The target is the HTH LytTR-type domain-containing protein of Halalkalibacterium halodurans.

Target sequence: MKIPAVDSKGNVTLIDHEDILYIVTKIEKVYIHTADEACTPVRTLKEFESLLAQYGFERLDKSNVTNIGQIKYFDRRRRVAYFDKDKKGKWVGVSRRNMQKIRDQWFY

Starting antibody Fv, with heavy (HC) and light (LC) chains each numbered sequentially: VH: QVQLVQSGAEVKKPGSSVKVSCKASGGNIGYYLYSWVRQAPGQGLEWMGGIFNGDGLRNYAQKFQGRVTITADESSAYMELSSLRSEDTAVYYCATLELFSPESDIMYWGQGTLVTVSS VL: DIQMTQSPSTLSASVGDRVTITCRASQNIKNNLAWYQQKPGKAPNLLIYKVSRLHTGVPSRFSGSGSGTEFTLTISSLQPDDLATYYCQQLDFTTTFGQGTKVEVK

In silico complex, binder last:
């Protein structure tokens, strides 16, 4: 699935859903995060939840829709999911009620 | 499958403008990228610009800034090139990509429109 | 911004030969790479999308490989119908094409 967006330089681009780590709302704006970019799309977070559910995206709290297949590590104490095993990169928060969506393989 | 049918060939004088149309049919109802690509005789493929048919977000190649205008409605896209020169003689293609779709990796092309610019 | 460089520009081969065409991107384009075949007077015809996926109706002698910045189109056994110009494409809003590779018969 290709998603139209504007990148951090103001250029119009297409994002493949396979490259998306998570989508967040921040100060009433939606941002699509890939490994090295944050882009602004033309859809709402709720629309992305519906569109991307078929590809394993889940809402992990009120503010995000996360690509579950891209999670590499979960910190249980902080309730934070990382997309790199070194825990140095991008991350999302997970609310208590969404903890059942977290897989055992991510605790190691 | 979406099919793209372009307007007929045109012969133009230097300094004039041309508007090429591209009509889509047979595709899913949805949000599409329309791209315009030209090919001069014996040359490669050159991107000119594109537009999203839903919100009208568009951009142009720097080479054509100020001379090209791309517009779209729900089933058609249009490209207008002004201040024509002889080096603008080319086949002009429209192409489309369905967005927000599992099939967003396959671009469909129109048959091409020959624009000849001669004195 | 992204440059796509094909090599060779022209290739002469015999029917039955294995043909290899390369395409290099100036930046990482991940797997957003397609290959097209174009015959004179015709629109480009999609062969391969997403680096290695054959478009419907494309013969299995065509294959694609690569990732990131370097990509390859291979024709395992060249046929007369394969004589054409081949283009790589970086699929994005600003779509960029290689300069083309013309395949000719010896």
């Amino acid at each position: 699935m290709k998603i139209p967006a504007v990148d951090s330089k103001g250029n119009v681009t297409l994002i493949d859903h396979e490259d998306i780590l998570y989508i967040v709302t921040k100060i009433e704006k939606v941002y699509i995060h890939t490994a090295d970019e944050a882009c602004t799309p033309v859809r709402t977070l709720k629309e992305f939840e519906s569109l991307l559910a078929q590809y394993g995206f889940e809402r992990l709290d009120k503010s995000n829709v996360t690509n579950i297949g891209q999670i590499k590590y979960f910190d249980r104490r902080r309730r934070v999911a990382y997309f790199d095993k070194d825990k140095k990169g991008k991350w999302v928060g997970v609310s208590r009620r969404n903890m059942q969506k977290i897989r055992d393989q991510w605790f190691y | 499958q979406v099919q793209l049918v372009q307007s007929g060939a045109e012969v133009k004088k230097p300094g004039s403008s041309v508007k090429v149309s591209c009509k889509a049919s047979g595709g899913n109802i949805g949000y599409y990228l329309y791209s315009w690509v030209r090919q001069a005789p014996g040359q490669g493929l050159e991107w000119m610009g594109g537009i999203f048919n839903g919100d009208g977000l568009r951009n142009y190649a720097q080479k054509f800034q100020g001379r090209v205008t791309i517009t779209a409605d729900e089933s058609s896209a249009y490209m207008e090139l002004s201040s024509l020169r002889s080096e603008d003689t080319a086949v002009y293609y429209c192409a489309t990509l369905e967005l927000f779709s599992p099939e967003s990796d396959i671009m469909y092309w129109g048959q091409g429109t020959l624009v000849t610019v001669s004195s | 911004d992204i440059q796509m460089t094909q090599s060779p520009s022209t290739l002469s081969a015999s029917v039955g030969d294995r043909v290899t065409i390369t395409c290099r991107a100036s930046q990482n384009i991940k797997n957003n790479l397609a290959w097209y075949q174009q015959k004179p007077g015709k629109a480009p015809n999609l062969l391969i999308y997403k680096v290695s996926r054959l478009h419907t109706g494309v013969p299995s002698r065509f294959s694609g490989s690569g990732s990131g910045t370097e990509f390859t189109l291979t024709i395992s056994s060249l046929q007369p119908d394969d004589l054409a110009t081949y283009y790589c494409q970086q699929l994005d809003f600003t779509t960029t094409f290689g300069q083309g590779t013309k395949v000719e018969v010896k």

All structures and outcomes below come from a predictive model rather than from measurement, and real binding may differ.

## Mutant 1: HC S101V

HC S101V ranks about level with the starting design, which remains the incumbent. In CDR-H3, Ser101 only grazes target Met1, Lys2 and Tyr55, and valine grazes just the first two. Nearby contacts rearrange without net benefit: HC Phe52, for example, trades target Val12 and Leu14 for Val42.

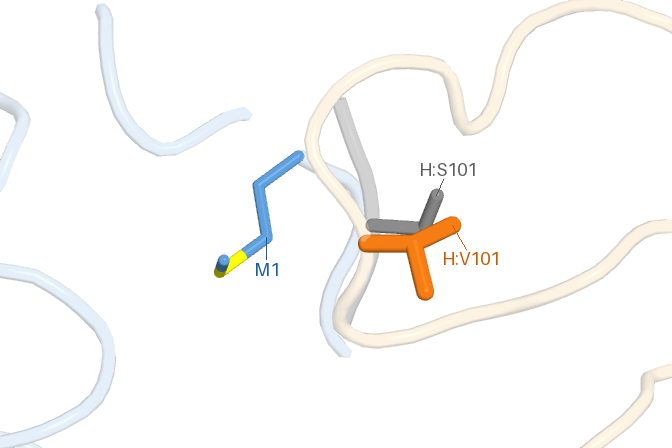
HC S101V beside target Met1, with the old side chain in gray, the new one in orange and the target in blue. Each close-up shows one of several predicted models, with close polar atoms joined by dashes; only those that persist from model to model count as bonds in the text.

## Mutant 2: HC Y31L + D55E + S101V

HC Y31L + D55E + S101V comes out ahead in the prediction and becomes the incumbent. In CDR-H1, Leu31 gives up the tyrosine's packing against target Pro4 and Val42 and merely brushes Arg43. In CDR-H2, the longer Glu55 now rests on Val42, HC Leu57 gains Pro4 and Val42, and HC Asn59 gains Val12, although HC Phe52 leaves Val12 and Leu14. Val101 stays peripheral. CDR-H2 may fit this hydrophobic patch better, but no single edit can be credited.

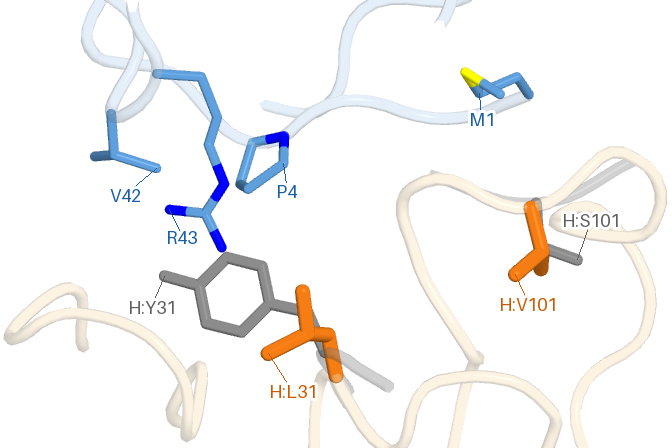
HC Y31L and S101V with target Met1, Pro4, Val42 and Arg43.

## Mutant 3: HC L31F + L57Y + LC N31Y

HC L31F + L57Y + LC N31Y is expected to be a weaker binder than the incumbent. HC Phe31 lies against target Arg43, but HC Tyr57 exchanges Pro4 for Val6, and LC Tyr31 finds no lasting partner. HC Asn59 loses Val12 and LC Lys30 loses Asp19. These losses apparently outweigh a new salt bridge from LC Arg53 to target Glu18.

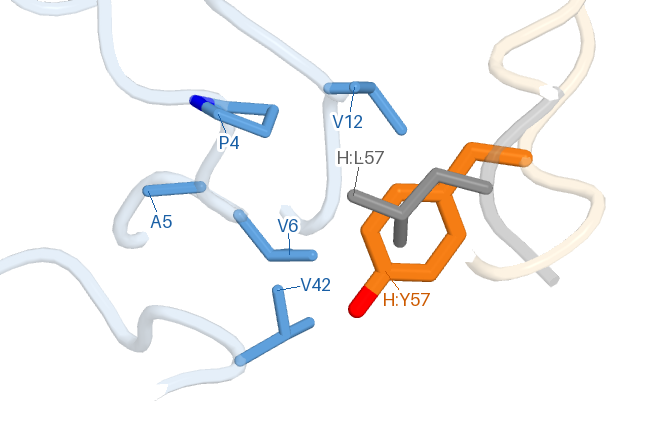
HC L57Y with target Pro4, Val6, Val12 and Val42.

## Mutant 4: HC L31I + LC F93M

With HC L31I + LC F93M, the modelled interaction gets much weaker. HC Ile31 skims target Arg43 just as leucine does. In CDR-L3, Phe93 covers the target strand at Val12, Thr13 and Leu14, whereas methionine holds only Val12, suggesting that a flat ring suits this surface better than a flexible chain. HC Leu57 also loses Pro4 and Val42, and HC Asn59 loses Val12.

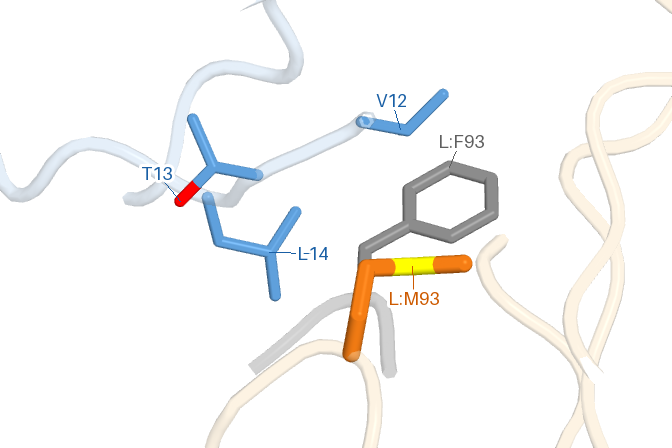
LC F93M with target Val12, Thr13 and Leu14.

## Mutant 5: HC L31I + F52W

HC L31I + F52W ranks lower than the incumbent. Trp52 keeps the phenylalanine's contact with target Pro4 and adds Val42, but HC Leu57 loses both and HC Asn59 loses Val12. The larger ring could be crowding its neighbours. However, the same losses occur in mutant 4, so the shared Ile31 may be responsible despite its marginal contact with target Arg43.

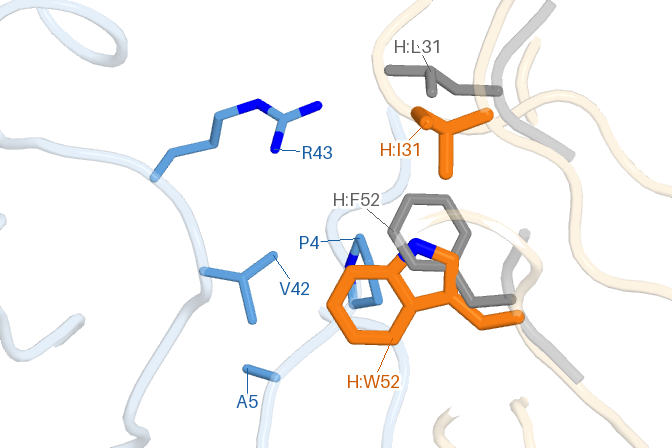
HC F52W and L31I with target Pro4, Val42 and Arg43.

## Mutant 6: HC S104R

HC S104R falls far behind in the prediction. Ser104, in CDR-H3, sits against target Met1 and Lys2 and hydrogen-bonds to the Lys2 backbone, while arginine makes no stable contact. HC Asp105 also loses its salt bridge to Lys2, and HC Leu57 leaves Pro4 and Val42. A long, positive side chain probably suits neither the space nor the charge beside this lysine.

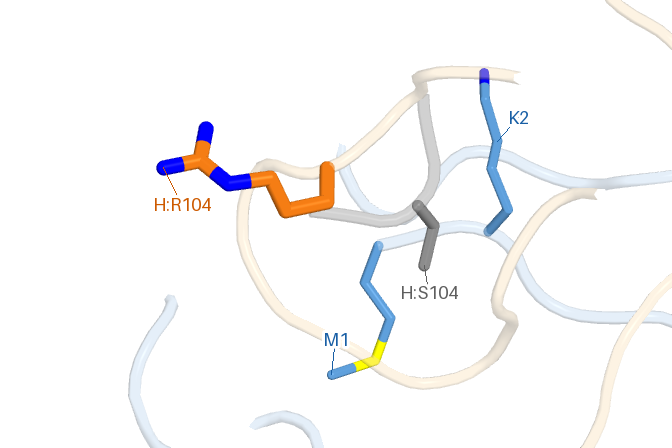
HC S104R with target Met1 and Lys2.

## Mutant 7: HC F100Y + LC T94I

HC F100Y + LC T94I is expected to be a stronger binder, and both edits are carried forward. Like phenylalanine, HC Tyr100 forms a backbone-to-backbone hydrogen bond with target Lys2 and nestles among Ile3, Pro4, Arg43 and Leu51. LC Thr94 is only just within reach of target Val12, and isoleucine has no consistent partner here. The contacts do not explain the gain.

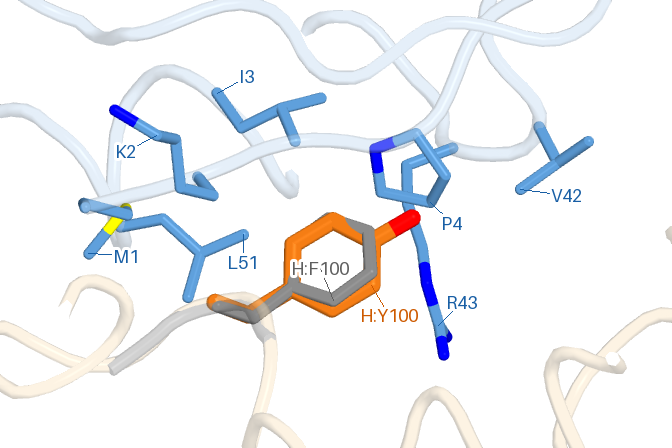
HC F100Y with target Lys2, Ile3, Pro4, Arg43 and Leu51.

## Mutant 8: HC E55Y + Y100F

HC E55Y + Y100F ranks far lower than the new incumbent, in which Glu55 both rests on target Val42 and forms a salt bridge with Arg43. Tyr55 keeps Val42 and hydrogen-bonds to its backbone, but cannot replace the charge pair. Phe100 meanwhile loses target Leu51. Either loss could contribute.

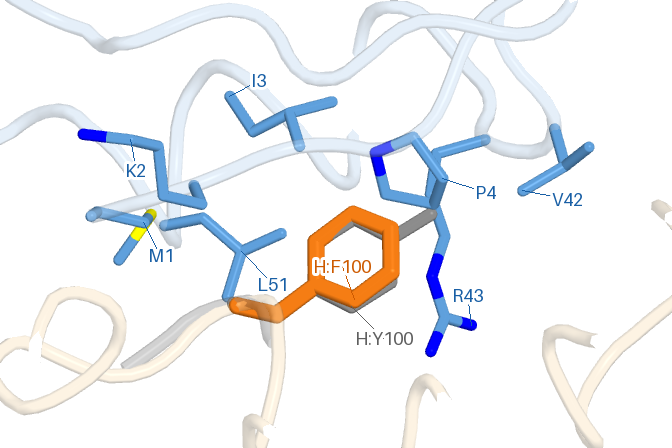
HC Y100F with target Lys2, Ile3, Pro4, Arg43 and Leu51.

## Mutant 9: HC E55W + LC K50R

The modelled interaction gets weaker with HC E55W + LC K50R. HC Trp55 contacts target Pro4 and Val42 but forfeits the Arg43 salt bridge. In CDR-L2, Arg50 extends the lysine's salt bridges with target Asp16 and Glu18 to Asp19, while remaining near the like-charged Lys2. Elsewhere, HC Tyr100 loses Leu51 and LC Asn32 loses its hydrogen bond to Lys2. The added contacts seem insufficient to compensate.

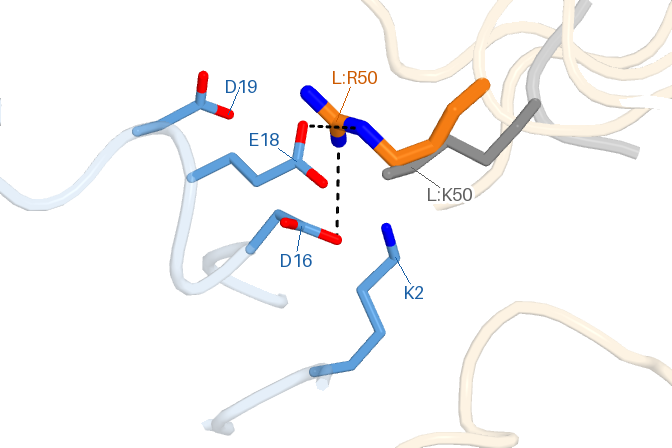
LC K50R with target Lys2, Asp16, Glu18 and Asp19.

## Mutant 10: HC L33R + E55I + L57M

HC L33R + E55I + L57M is expected to be a much weaker binder, and the model cannot place it reliably on the target. In the incumbent, Leu33 borders target Leu14, Glu55 pairs with Arg43, and Leu57 lies on Pro4 and Val12. Adding a charge beside a hydrophobic patch while removing a salt bridge is a plausible cause, though the edits cannot be separated.

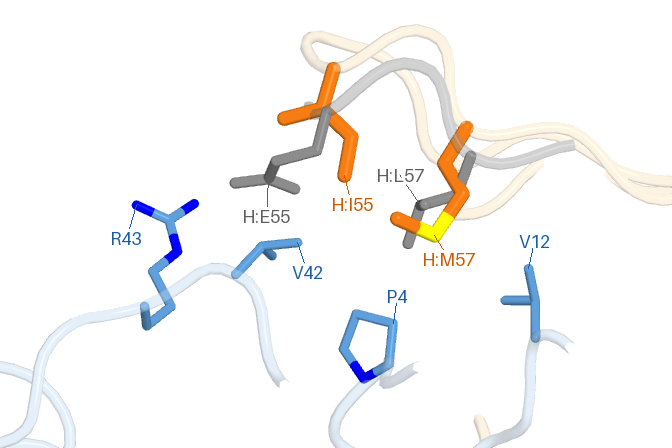
HC L57M and E55I, superposed on the earlier design's pose, with target Pro4, Val12, Val42 and Arg43.

## Mutant 11: HC L99R + Y100S

HC L99R + Y100S comes out far behind in the prediction, with no dependable binding geometry. Leu99 normally spans target Pro4 and Leu14, next to the Tyr100 ring on Ile3, Pro4, Arg43 and Leu51. A charged residue and a small polar one presumably strip CDR-H3 of the nonpolar surface this region calls for.

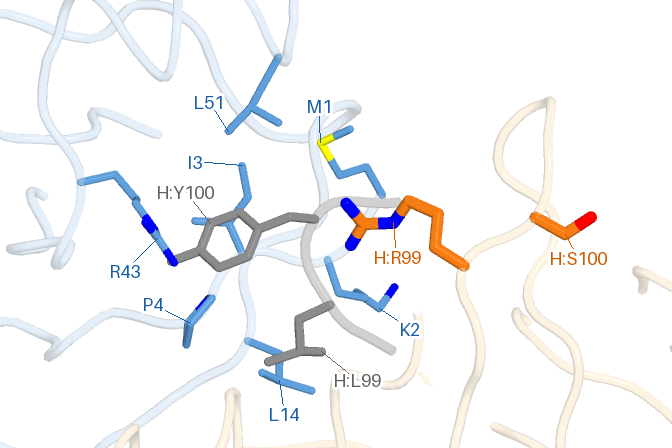
HC Y100S and L99R, superposed on the earlier design's pose, with target Ile3, Pro4, Leu14, Arg43 and Leu51.

## Mutant 12: HC P102G + LC F93I

For HC P102G + LC F93I, the modelled interaction is much weaker. HC Pro102 only skirts target Met1, Gln54 and Tyr55, but glycine may loosen CDR-H3. LC Ile93 scarcely reaches target Val12 and Thr13 and misses Leu14. LC Asp92 loses its hydrogen bonds to Thr13 and the Leu14 backbone, and HC Leu99 loses Leu14, suggesting a poorer hold along this strand even though HC Phe52 moves onto it.

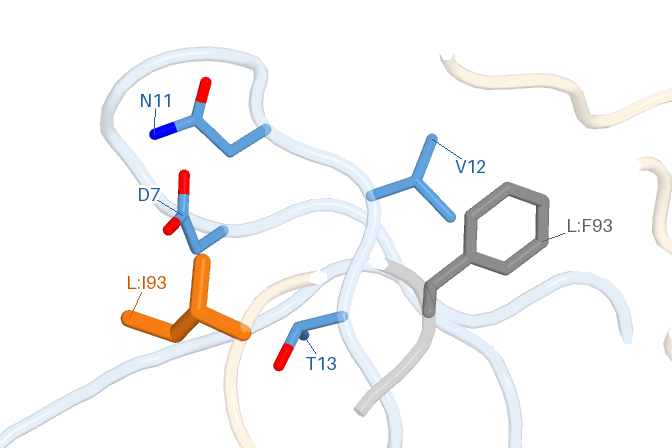
LC F93I, with the old binder superposed on the new pose, near target Asn11, Val12 and Thr13.

## Mutant 13: HC R58K

HC R58K leaves the ranking essentially unchanged and is not retained. Arg58, in CDR-H2, makes only glancing contact with target Val12, and lysine makes none that persists. A swap that preserves charge at the rim of the interface probably has little to alter.

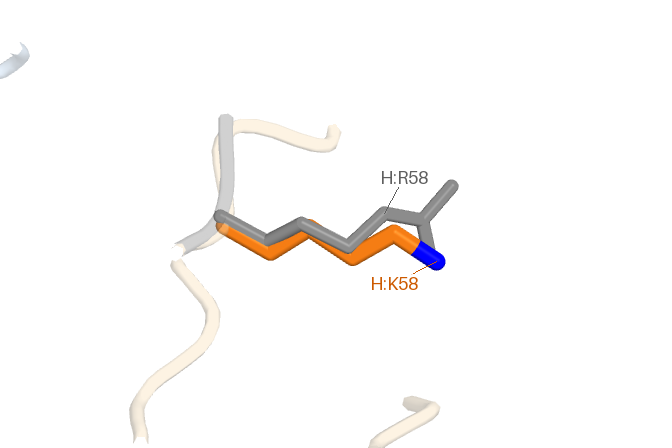
HC R58K, with no target residue near enough to be drawn.

## Mutant 14: HC Y100F + V101S

HC Y100F + V101S, which restores two starting residues, ranks far lower. Phe100 keeps the tyrosine's contacts and adds target Phe48, Ser101 stays at the margin, and LC Asp92 loses its hydrogen bond to target Thr13. These small changes hardly account for so large a drop. Position 101 makes no difference in mutant 1, but could matter in this background.

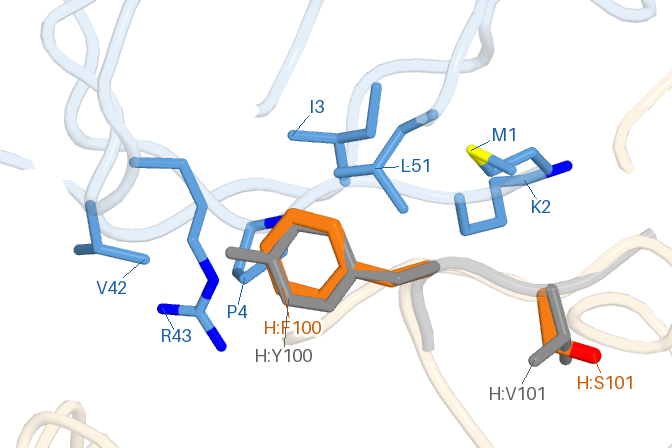
HC Y100F and V101S with target Met1, Lys2, Ile3, Pro4, Arg43 and Leu51.

## Mutant 15: HC L99W + S104V + LC K30R

HC L99W + S104V + LC K30R is expected to bind far more weakly, and its placement is too uncertain to assign contacts. Tryptophan may be too bulky for the HC Leu99 site on target Pro4 and Leu14, and valine lacks the hydroxyl that HC Ser104 can offer the Lys2 backbone. The CDR-L1 edit is chemically milder, preserving the positive charge that pairs with target Asp19.

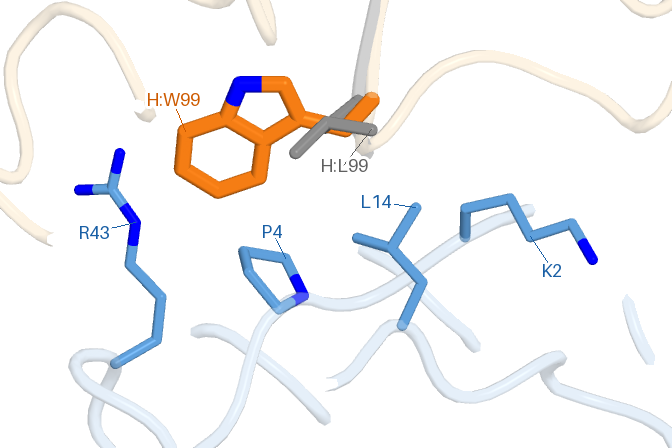
HC L99W with target Lys2, Pro4, Leu14 and Arg43.

## Mutant 16: LC N32I + F93I

LC N32I + F93I comes out behind in the prediction. In CDR-L1, Ile32 replaces the asparagine's hydrogen bond to target Lys2 with simple packing, likely a poor exchange beside a charged group. Ile93 holds target Val12 and Thr13 but, like the earlier replacements of Phe93, falls short of Leu14.

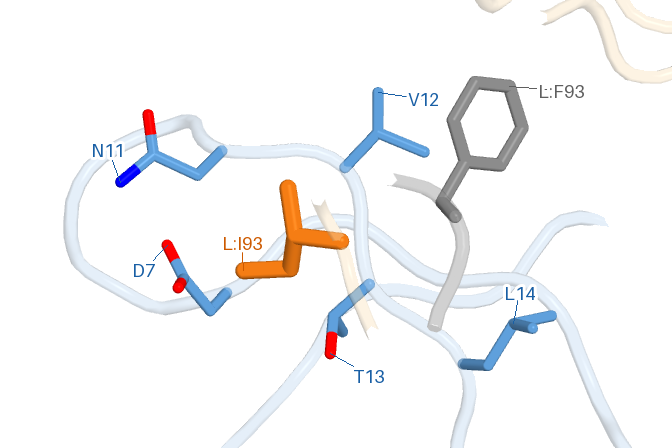
LC F93I with target Asn11, Val12, Thr13 and Leu14.

## Mutant 17: HC G54A

With HC G54A, the modelled interaction gets stronger, and this mutant becomes the incumbent. Neither glycine nor alanine engages the target consistently, so contacts offer no explanation. Alanine restricts backbone freedom and may steady the CDR-H2 loop that carries Phe52, Glu55 and Leu57.

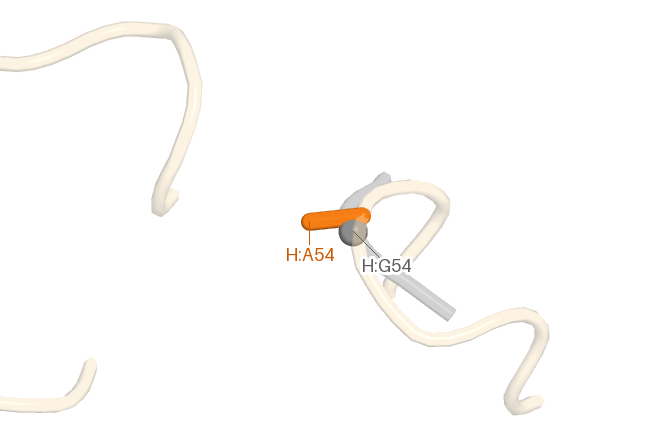
HC G54A, with no target residue close enough to be shown.

## Mutant 18: HC Y100F

HC Y100F alone ranks lower than the incumbent. Both rings contact target Ile3, Pro4, Arg43 and Leu51, and both residues keep the backbone hydrogen bond to Lys2. This comparison isolates a predicted preference for tyrosine, consistent with mutants 7, 8 and 14, although no specific contact reveals what the hydroxyl contributes.

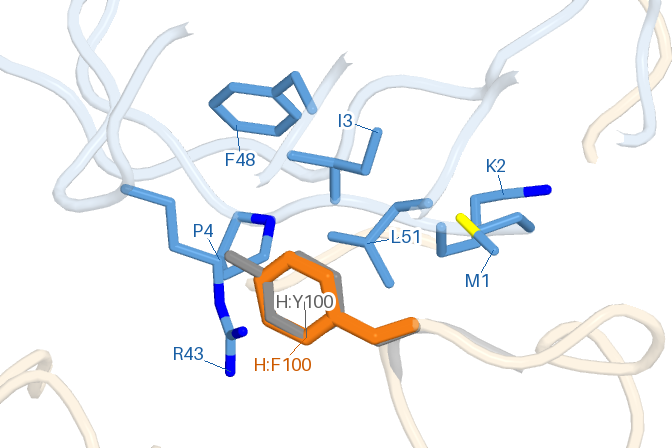
HC Y100F with target Lys2, Ile3, Pro4, Arg43, Phe48 and Leu51.

## Final design and target preferences

The best design is mutant 17, carrying HC Y31L + G54A + D55E + F100Y + S101V + LC T94I. It ranks far higher than the start, and its interface is predicted with confidence.

Final sequence: VH: QVQLVQSGAEVKKPGSSVKVSCKASGGNIGLYLYSWVRQAPGQGLEWMGGIFNAEGLRNYAQKFQGRVTITADESSAYMELSSLRSEDTAVYYCATLELYVPESDIMYWGQGTLVTVSS VL: DIQMTQSPSTLSASVGDRVTITCRASQNIKNNLAWYQQKPGKAPNLLIYKVSRLHTGVPSRFSGSGSGTEFTLTISSLQPDDLATYYCQQLDFITTFGQGTKVEVK

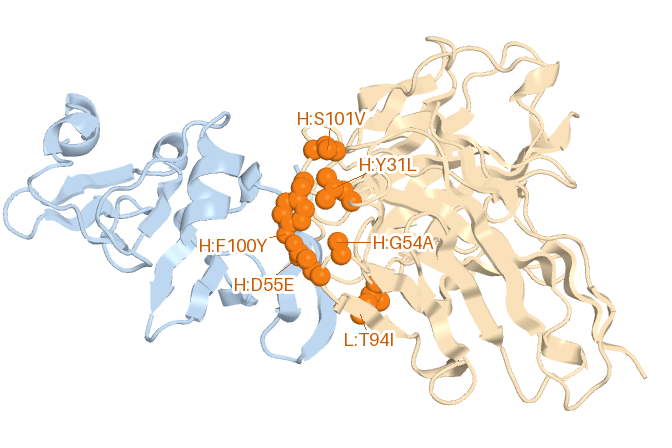
The final complex, with the target in pale blue, the binder in pale orange and side chains that differ from the start as orange spheres.

The predictions favor nonpolar coverage of the target's strands around Pro4, Val12 and Leu14, supplied by HC Leu33, Phe52, Leu57 and Leu99 and by LC Phe93. At HC 100 they favor an aromatic ring, tyrosine over phenylalanine, lying among target Ile3, Pro4, Arg43 and Leu51 with its backbone bonded to Lys2.

Polar partners surround this core. Target Lys2 is held by the small HC Ser104, the acidic HC Asp105 and the amide of LC Asn32. HC Glu55 pairs with target Arg43, LC Lys50 with Asp16 and Glu18, and LC Asp92 hydrogen-bonds to Thr13 and the Leu14 backbone. Alanine is preferred to glycine at HC 54, apparently for indirect reasons.

The predictions disfavor arginine at HC 104. Less certainly, because these edits come only in combinations, they disfavor charge at HC 33 or 99, bulkier rings at HC 52, 57 or 99, uncharged residues at HC 55, and loss of LC Phe93, LC Asn32 or HC Pro102. Across the series, they tend to favor preserving the existing packing and hydrogen bonds over adding contacts with larger side chains.